Engineer: How does a binder grip a site where aromatic rings, charged side chains and exposed backbone lie close together? That is the problem posed by this DSBA-like thioredoxin domain-containing protein from Diaporthales.

Target: MAPLIITIQTFSDTVCPWCYIGKKNLDRAIEIYKEQHPDVQFDMTWTPFYLYPKAKVSAYNKREYFLAKFGPAYAPAFFARVEEEAAALGLTMNWEGKCGNTRDSHILLLLAARQQQQQQQQQQQQQQQQKQKQKHCPPSASSTSSSTLLDLLADALFKGAFEQGRDISDRAFLVETALRVGLKVSSGKSDDKSNGKSQTREEALLAWLDSEEARAGADALDRYAKEEVGITAVPSYIVQGRYRVGGKQGPEVFLQLFERIRSAMPDGE

Starting minibinder: MSDGKLLMRVPAEDRRGNRYTVYVYENPDGKTADIYVFDADTGELVKAERLTFDELDEIAFQLPSMDFRD

The two are predicted to dock like this:
């Protein structure tokens, strides 16, 4: 009997504070639902949405940038509302530091999603091999679930940008963070080895950020979100490929949707 | 136009190059805002919509680049 898999396609931008708050609320809903229904699995994807595709790198002071975009009549109340919701989640917003173009952050998030899928495929192959050889492998150790690589990277980037005054467009910040959460480009064995082709993991990530494949891939997904899916605001979510959830929602909206999906499954499959 | 307080006047351009001027007014209830979107070249009213502040906050970053004709 196959478990229920709830797929969630996230449309997001890393310069958007509501995308951070929305992710925290979604993560809370997922945690609650998995505790109630441990057999339900969640499959998260990331789709870039560029709020400011023409933004320059490290070109703006974050507080001044948002104030200029929103104006003096709206911006203070907007900051206060974000800060209030963040405080309810135990977060303290920091609007200082620079910001800029978000494409590179999305490239790393897409790479994290790819690496996560590859790890899941390898685990499935190992489980199939272990079933064929189970005579000498009694694995009784309990293993708790852990955050996915995409989750870890998105959380770290949002926290850096909105709580720690870091610059979401700054490659030093981006690469440092990606390395800390374990992101790789191709193989961890290509660094420091052999044949004069040694490349550090930092150098590999920087090369990936500059590659046409990575840049064109991220840009194509932004176009797909806007032109084919019709996303006009972030954060946005598509659950099970059909249920659209717009804006940052409290956990209760997601919990009700998850239960609707689960209860619609035929005969307890 | 709204009788409420003007919150924002935002020049906007979508990905196709269509240009707009967006006006956002706070309504007296303190809970909603009215958005009026004009084509910047013709002056045509393209969209008028009442939003809660939660809804306005969620799209506020996109206003300078939103596509109002699709």
């Amino acid at each position: 009997m196959a478990p229920l898999i709830i797929t969630i396609q996230t449309f997001s931008d890393t310069v958007c504070p509501w995308c951070y708050i929305g992710k925290k609320n979604l993560d809370r809903a997922i945690e609650i639902y998995k505790e109630q229904h441990p057999d339900v699995q969640f499959d998260m994807t990331w789709t870039p949405f560029y709020l400011y595709p023409k933004a320059k790198v490290s070109a703006y002071n974050k507080r001044e940038y948002f104030l200029a975009k929103f104006g003096p009549a709206y911006a203070p109340a907007f900051f206060a509302r974000v800060e209030e919701e963040a405080a309810a989640l135990g977060l303290t917003m920091n609007w200082e530091g620079k910001c800029g173009n978000t494409r590179d952050s999305h490239i790393l998030l897409l790479l994290a999603a790819r690496q996560q899928q590859q790890q899941q495929q390898q685990q499935q192959q190992q489980q199939q091999q272990q079933k064929q050889k189970q005579k000498h492998c009694p694995p009784s150790a309990s293993s708790t679930s852990s955050s996915t690589l995409l989750d870890l990277l998105a959380d770290a980037l949002f926290k850096g940008a909105f709580e720690q005054g870091r610059d979401i467009s700054d490659r030093a910040f981006l690469v440092e963070t990606a390395l800390r959460v374990g992101l790789k480009v191709s193989s961890g064995k290509s660094d420091d080895k052999s044949n004069g082709k040694s490349q550090t993991r930092e150098e590999a990530l920087l090369a990936w950020l500059d590659s046409e494949e990575a840049r064109a891939g991220a840009d194509a997904l932004d176009r797909y979100a806007k032109e084919e899916v019709g996303i006009t605001a972030v954060p946005s979510y598509i659950v099970q490929g059909r249920y659209r959830v717009g804006g940052k929602q409290g956990p209760e909206v997601f919990l009700q949707l998850f239960e609707r999906i689960r209860s619609a499954m035929p005969d307890g499959e | 136009m709204s009788d409420g307080k003007l919150l924002m006047r935002v020049p906007a351009e979508d990905r196709r190059g269509n240009r707009y001027t967006v006006y956002v007014y706070e309504n007296p209830d303190g809970k909603t805002a009215d958005i009026y979107v004009f084509d910047a070249d013709t002056g045509e009213l393209v969209k008028a919509e009442r939003l809660t502040f939660d809804e306005l906050d969620e799209i506020a970053f996109q206003l300078p680049s939103m596509d109002f004709r699709d």

Analyst: It has to cover greasy surfaces while satisfying the polar groups among them. All structures and binding changes here are computed predictions, not observations.

Engineer: Each step mutates the template, the best binder so far. What do Arg15Lys, Leu56Tyr and Phe61Leu do?

Analyst: They rank worse, with no reliable pose. In the template, loop residue Arg15 forms a salt bridge with target Glu227. On the binder's helix, Leu56 touches target Tyr74, and Phe61 fills a pocket of target Pro17, Leu51, Tyr52, Phe66, Phe70 and Phe78. Leucine may fill it less well.

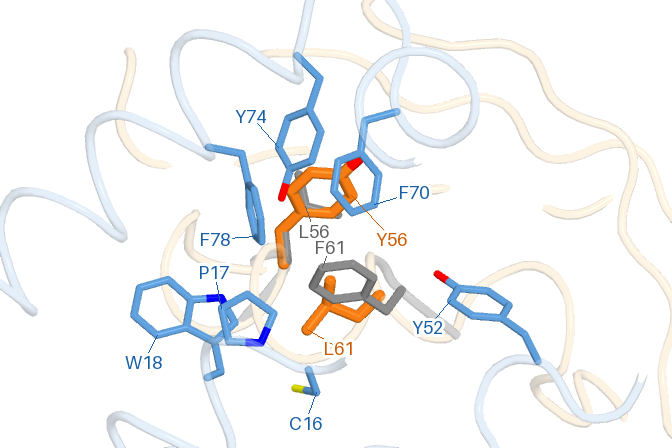
Phe61Leu and Leu56Tyr overlaid on the template pose near target Trp18, Phe70 and Tyr74, with old side chains gray, new ones orange and target residues blue. Here and below, any dashes link polar atoms that lie close in one sampled model; the description keeps to bonds found in a majority of the models.

Engineer: And Phe61Gln with Gln62Leu?

Analyst: The pair is predicted to bind more weakly, and its placement is uncertain. Gln62 lies against target Phe49, Leu51 and Ala233. Leucine seems plausible there, but burying a polar amide at neighboring position 61 could be costly.

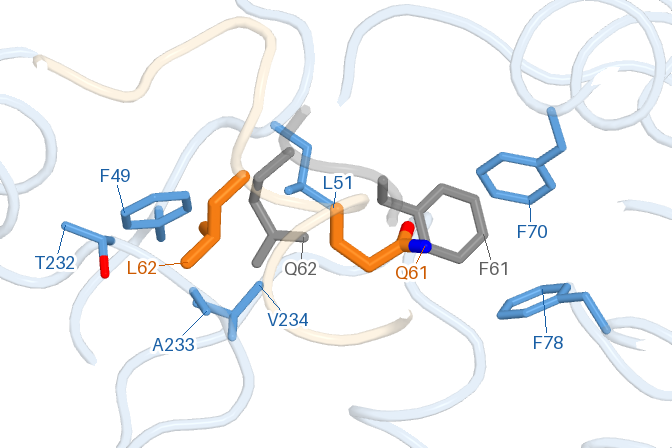
Phe61Gln and Gln62Leu overlaid near target Phe49, Leu51 and Phe78.

Engineer: What about Arg15Ser and Asp57Glu?

Analyst: Worse again, without a dependable pose. Helix residue Asp57 forms a salt bridge with target Arg81 and hydrogen bonds with Tyr74 and Trp18. Glutamate's extra length may upset that geometry, while serine cannot keep Arg15's salt bridge.

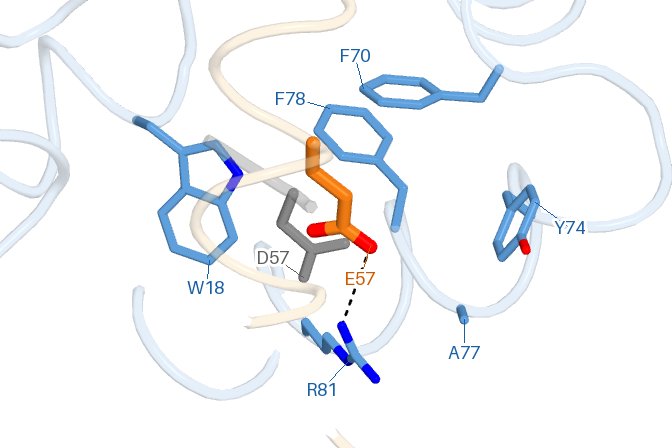
Asp57Glu beside target Trp18, Tyr74 and Arg81.

Engineer: Lys5Arg and Gln62Glu?

Analyst: Predicted binding weakens, and no clear pose emerges. Strand residue Lys5 has no steady contact, so I suspect the charge introduced beside target Phe49 and Leu51.

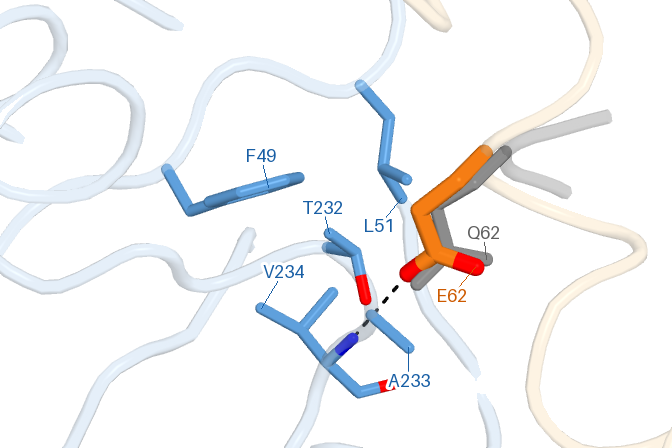
Gln62Glu beside target Phe49, Leu51 and Ala233.

Engineer: How do Val37Ala and Phe53Leu fare?

Analyst: They rank worse and dock uncertainly. Phe53 rests on target Arg81, perhaps a ring-to-cation attraction that leucine cannot offer. Val37 has no steady target contact, though shrinking it could loosen the binder's fold.

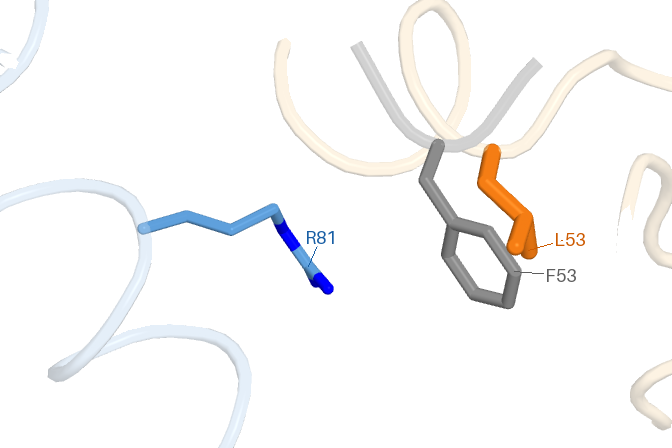
Phe53Leu beside target Arg81.

Engineer: Leu7Met, Phe61Ser and Gln62Met?

Analyst: This variant ranks worse, with its position unresolved. Strand residue Leu7 normally touches target Tyr74. The methionines are hard to judge, since serine probably leaves Phe61's pocket largely empty.

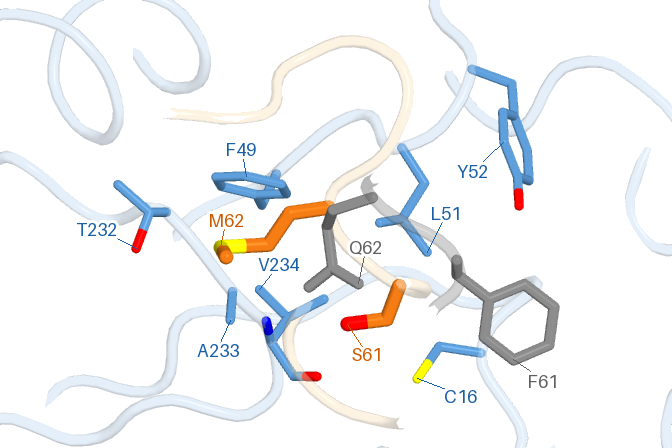
Phe61Ser and Gln62Met overlaid near target Phe49, Leu51 and Tyr52.

Engineer: Suppose Asp57Glu comes with Phe61Tyr?

Analyst: Weaker binding is predicted, with no trustworthy pose. Both changes are conservative, but one lengthens the partner of target Arg81 and the other brings a hydroxyl into a greasy pocket. Either could be responsible.

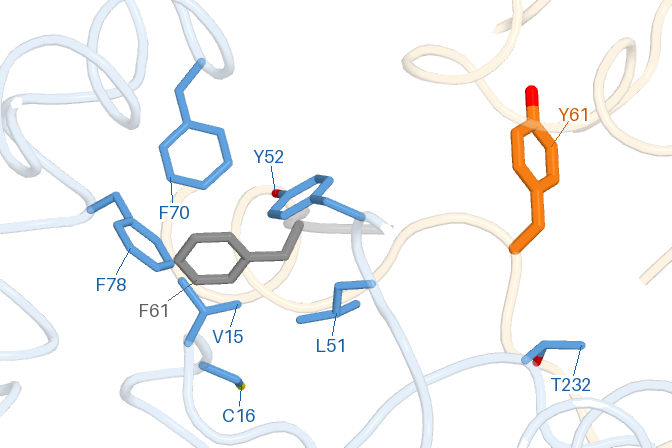
Phe61Tyr overlaid near target Leu51, Tyr52 and Phe78.

Engineer: Leu7Met and Leu56Met?

Analyst: They rank worse and find no settled placement. Both leucines lean on target Tyr74, and more flexible methionines may cradle that ring less well.

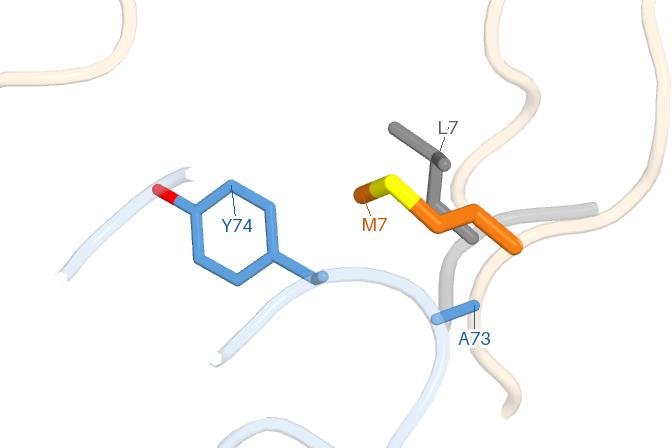
Leu7Met overlaid near target Ala73 and Tyr74.

Engineer: Glu58Ala with Phe61His?

Analyst: That too ranks worse, without a credible pose. Alanine cannot make helix residue Glu58's hydrogen bond to the target's Lys248 backbone, and histidine may be too polar for the pocket.

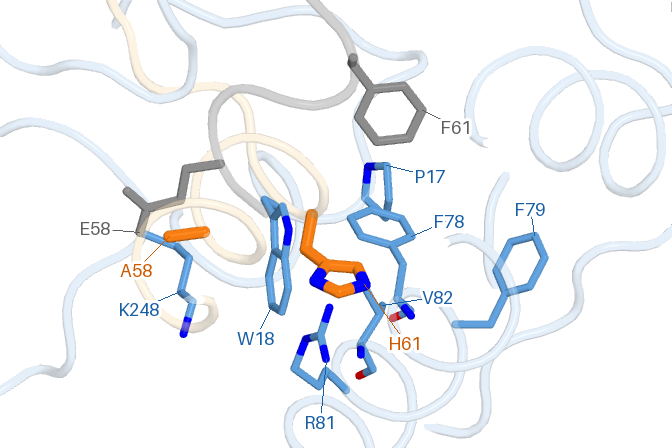
Phe61His and Glu58Ala overlaid near target Trp18, Phe78 and Lys248.

Engineer: Phe61Met with Gln62Asn?

Analyst: This pair is predicted to bind far more tightly and becomes the template. Met61 keeps the pocket contacts and adds target Cys16. Asn62 stays against target Phe49 and Leu51 and gains a hydrogen bond to the Thr232 backbone. A pliable hydrophobe and a shorter amide may fit better, though their contributions cannot be separated.

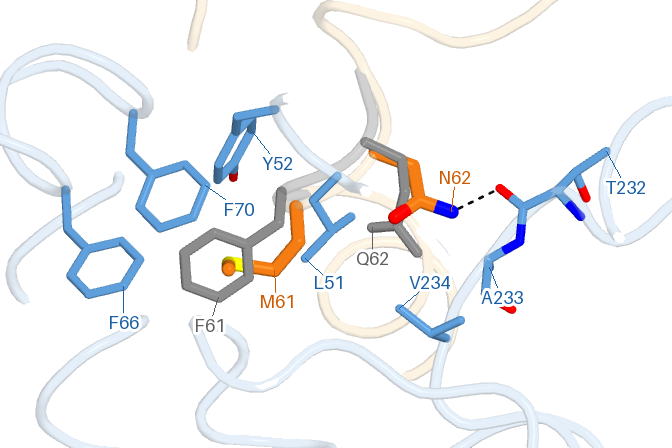
Phe61Met and Gln62Asn beside target Leu51, Phe66 and Thr232.

Engineer: From there, Leu56Met, Asp57Glu and Asn62Asp?

Analyst: They rank far worse, and the pose becomes unreliable. Aspartate lacks the amide donor Asn62 presumably offers the target's Thr232 backbone. The other mutations may disturb packing around target Tyr74 and Arg81.

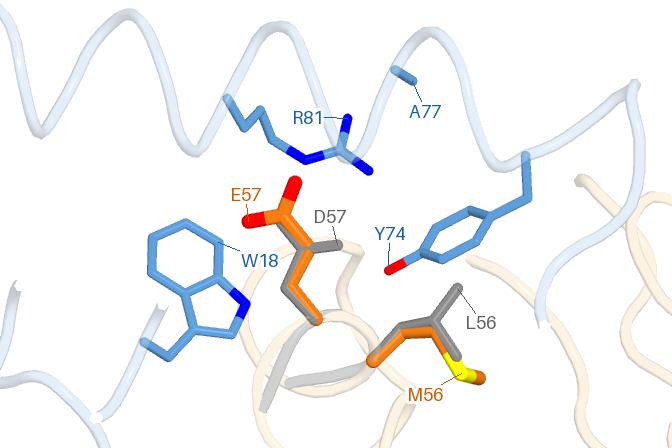
Asp57Glu and Leu56Met overlaid near target Trp18, Tyr74 and Arg81.

Engineer: Leu56Glu and Glu58Asn?

Analyst: Much weaker binding is predicted, with no convincing placement. A charge replaces the hydrophobe on target Tyr74, which seems unfavorable, and asparagine may fall short of target Gly247, which Glu58 touches.

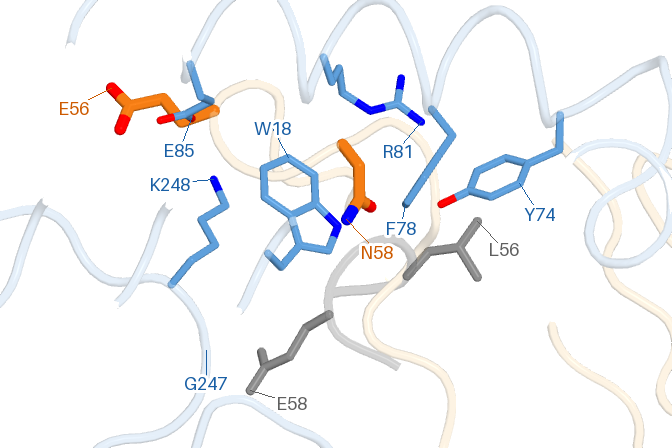
Glu58Asn and Leu56Glu overlaid near target Tyr74, Gly247 and Lys248.

Engineer: Glu13Lys and Asn62Arg?

Analyst: The result ranks far worse and has no firm pose. Strand residue Glu13 only grazes target Lys54, though lysine could repel it. Arginine is probably too bulky and charged for Asn62's place by target Phe49 and Leu51.

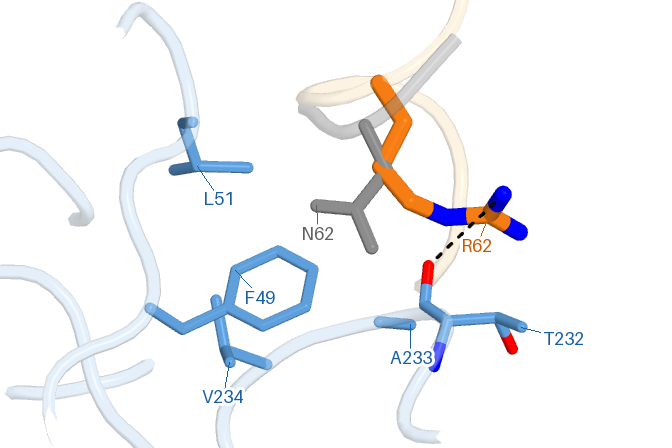
Asn62Arg beside target Phe49, Leu51 and Thr232.

Engineer: Glu13Pro, Arg15Lys and Glu58Ala?

Analyst: These rank worse, although a pose survives. Lys15 loses the salt bridge to target Glu227, Pro13 makes no steady contact, and Ala58 trades packing on target Gly247 for a brush with Ala233 and Val234. New binder contacts with target Ala68 and Lys69 apparently do not compensate.

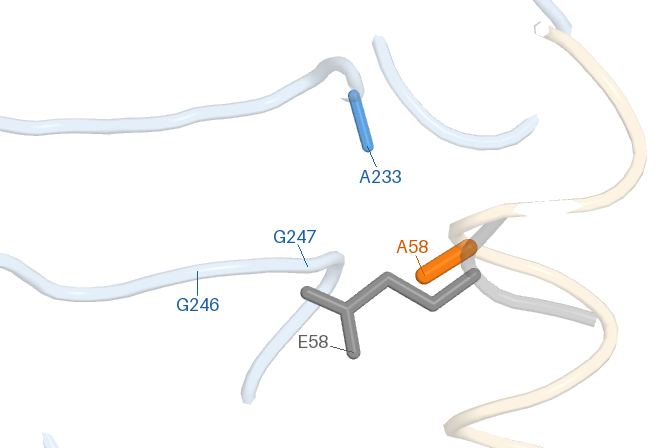
Glu58Ala beside target Ala233, Gly246 and Gly247.

Engineer: Glu58Tyr and Ile59Phe?

Analyst: The pair ranks better and is carried forward. Where glutamate touched target Gly247, Tyr58 spreads over Ala233, Val234, Pro235, Gly246 and Gly247, hydrogen bonding to Ser236 and nearby backbone. Glycines leave room for a flat ring, so tyrosine is the likelier contributor; Phe59 has no steady contact. Meanwhile, Asn62 bonds to the target's Val234 backbone, and Met61 gains target Trp18 but leaves Phe70.

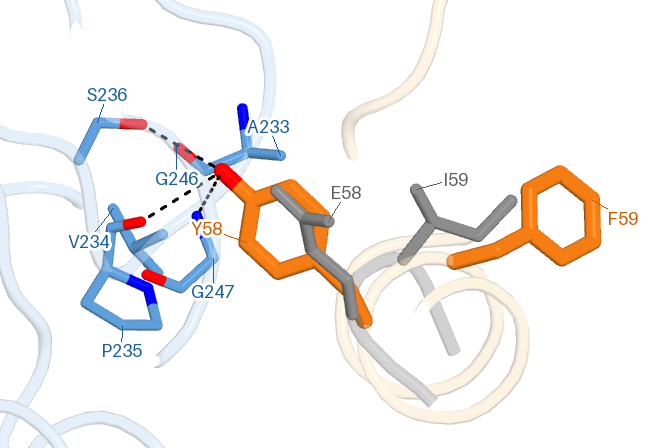
Glu58Tyr and Ile59Phe beside target Pro235, Ser236 and Gly247.

Engineer: Leu7Gly and Met61Ile?

Analyst: Predicted binding is far weaker, and docking becomes doubtful. Glycine removes the side chain on target Tyr74 and may destabilize its strand. Branched isoleucine may not reach target Cys16 and Trp18 as methionine does.

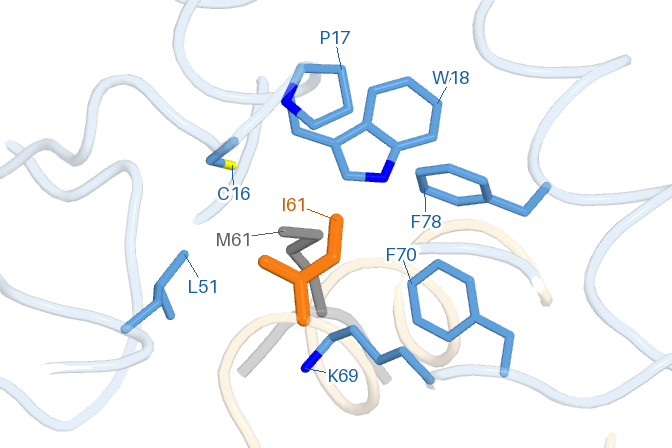
Met61Ile overlaid near target Cys16, Trp18 and Phe78.

Engineer: Glu55Gln, Ser65Gln and Asp70Asn?

Analyst: They are predicted to bind more tightly, and all join the template. In the loop after the helix, Ser65 touched only target Phe49. Gln65 also reaches target Leu51 and Lys226, hydrogen bonding to the former's backbone and to the lysine. Binder Pro64 gains target Tyr52, while Leu7 leaves Tyr74. Gln55 and Asn70 have no steady contacts, but removing their negative charges could matter.

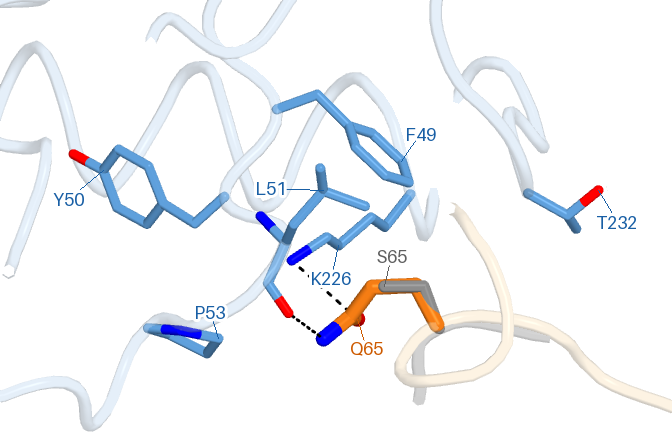
Ser65Gln beside target Phe49, Leu51 and Lys226.

Engineer: Ala12Ser and Arg15Met?

Analyst: That ranks worse. Met15 touches target Lys226 and Glu227 but loses arginine's hydrogen bond to the Lys226 backbone, and Ser12 makes no steady contact. Binder Met61, Pro64 and Gln65 also lose some packing, which new contacts with target Lys69 seem not to offset.

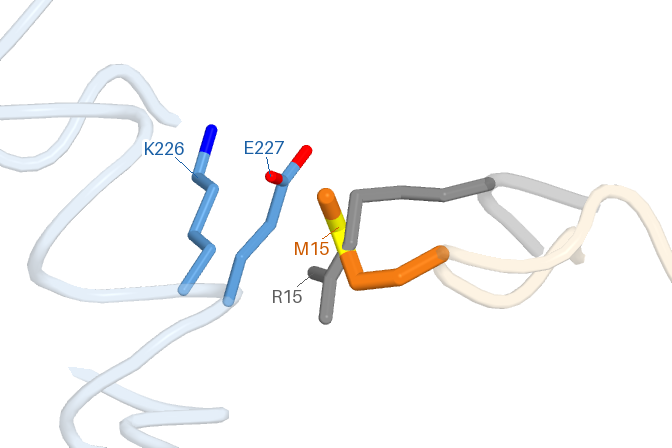
Arg15Met beside target Lys226 and Glu227.

Engineer: Which design is best overall?

Analyst: The template carrying Glu55Gln, Glu58Tyr, Ile59Phe, Phe61Met, Gln62Asn, Ser65Gln and Asp70Asn. It ranks far better than the start, with a confidently modelled interface.

Final minibinder: MSDGKLLMRVPAEDRRGNRYTVYVYENPDGKTADIYVFDADTGELVKAERLTFDQLDYFAMNLPQMDFRN

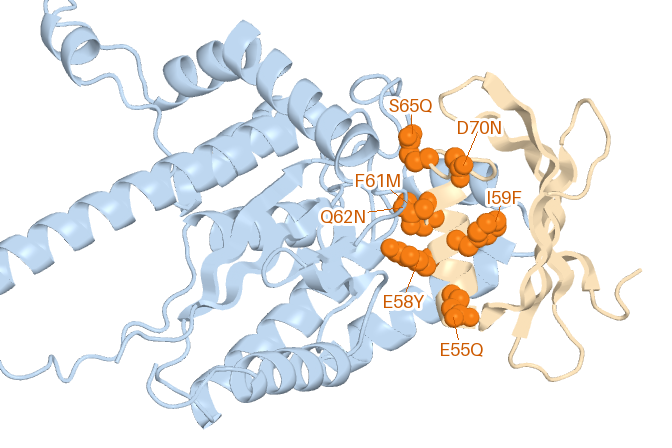
The final complex, with the target pale blue, the binder pale orange and side chains that differ from the start as orange spheres.

Engineer: So what does this target want from a binder?

Analyst: The predictions favor a flexible hydrophobe, Met61, in the pocket by target Cys16, Trp18 and Phe78, and a hydrogen-bonding ring, Tyr58, over target Pro235 and Gly247. Neutral amides at binder positions 62 and 65 suit the exposed backbone near target Leu51 and Val234. The predictions also favor keeping Asp57 and Phe53 against target Arg81, Leu56 on target Tyr74, and Arg15 by target Lys226.

They argue against polar or branched residues at binder position 61, charges at 56 or 62, lengthening Asp57 and replacing Arg15. Because every step combines mutations, these individual preferences remain inferences.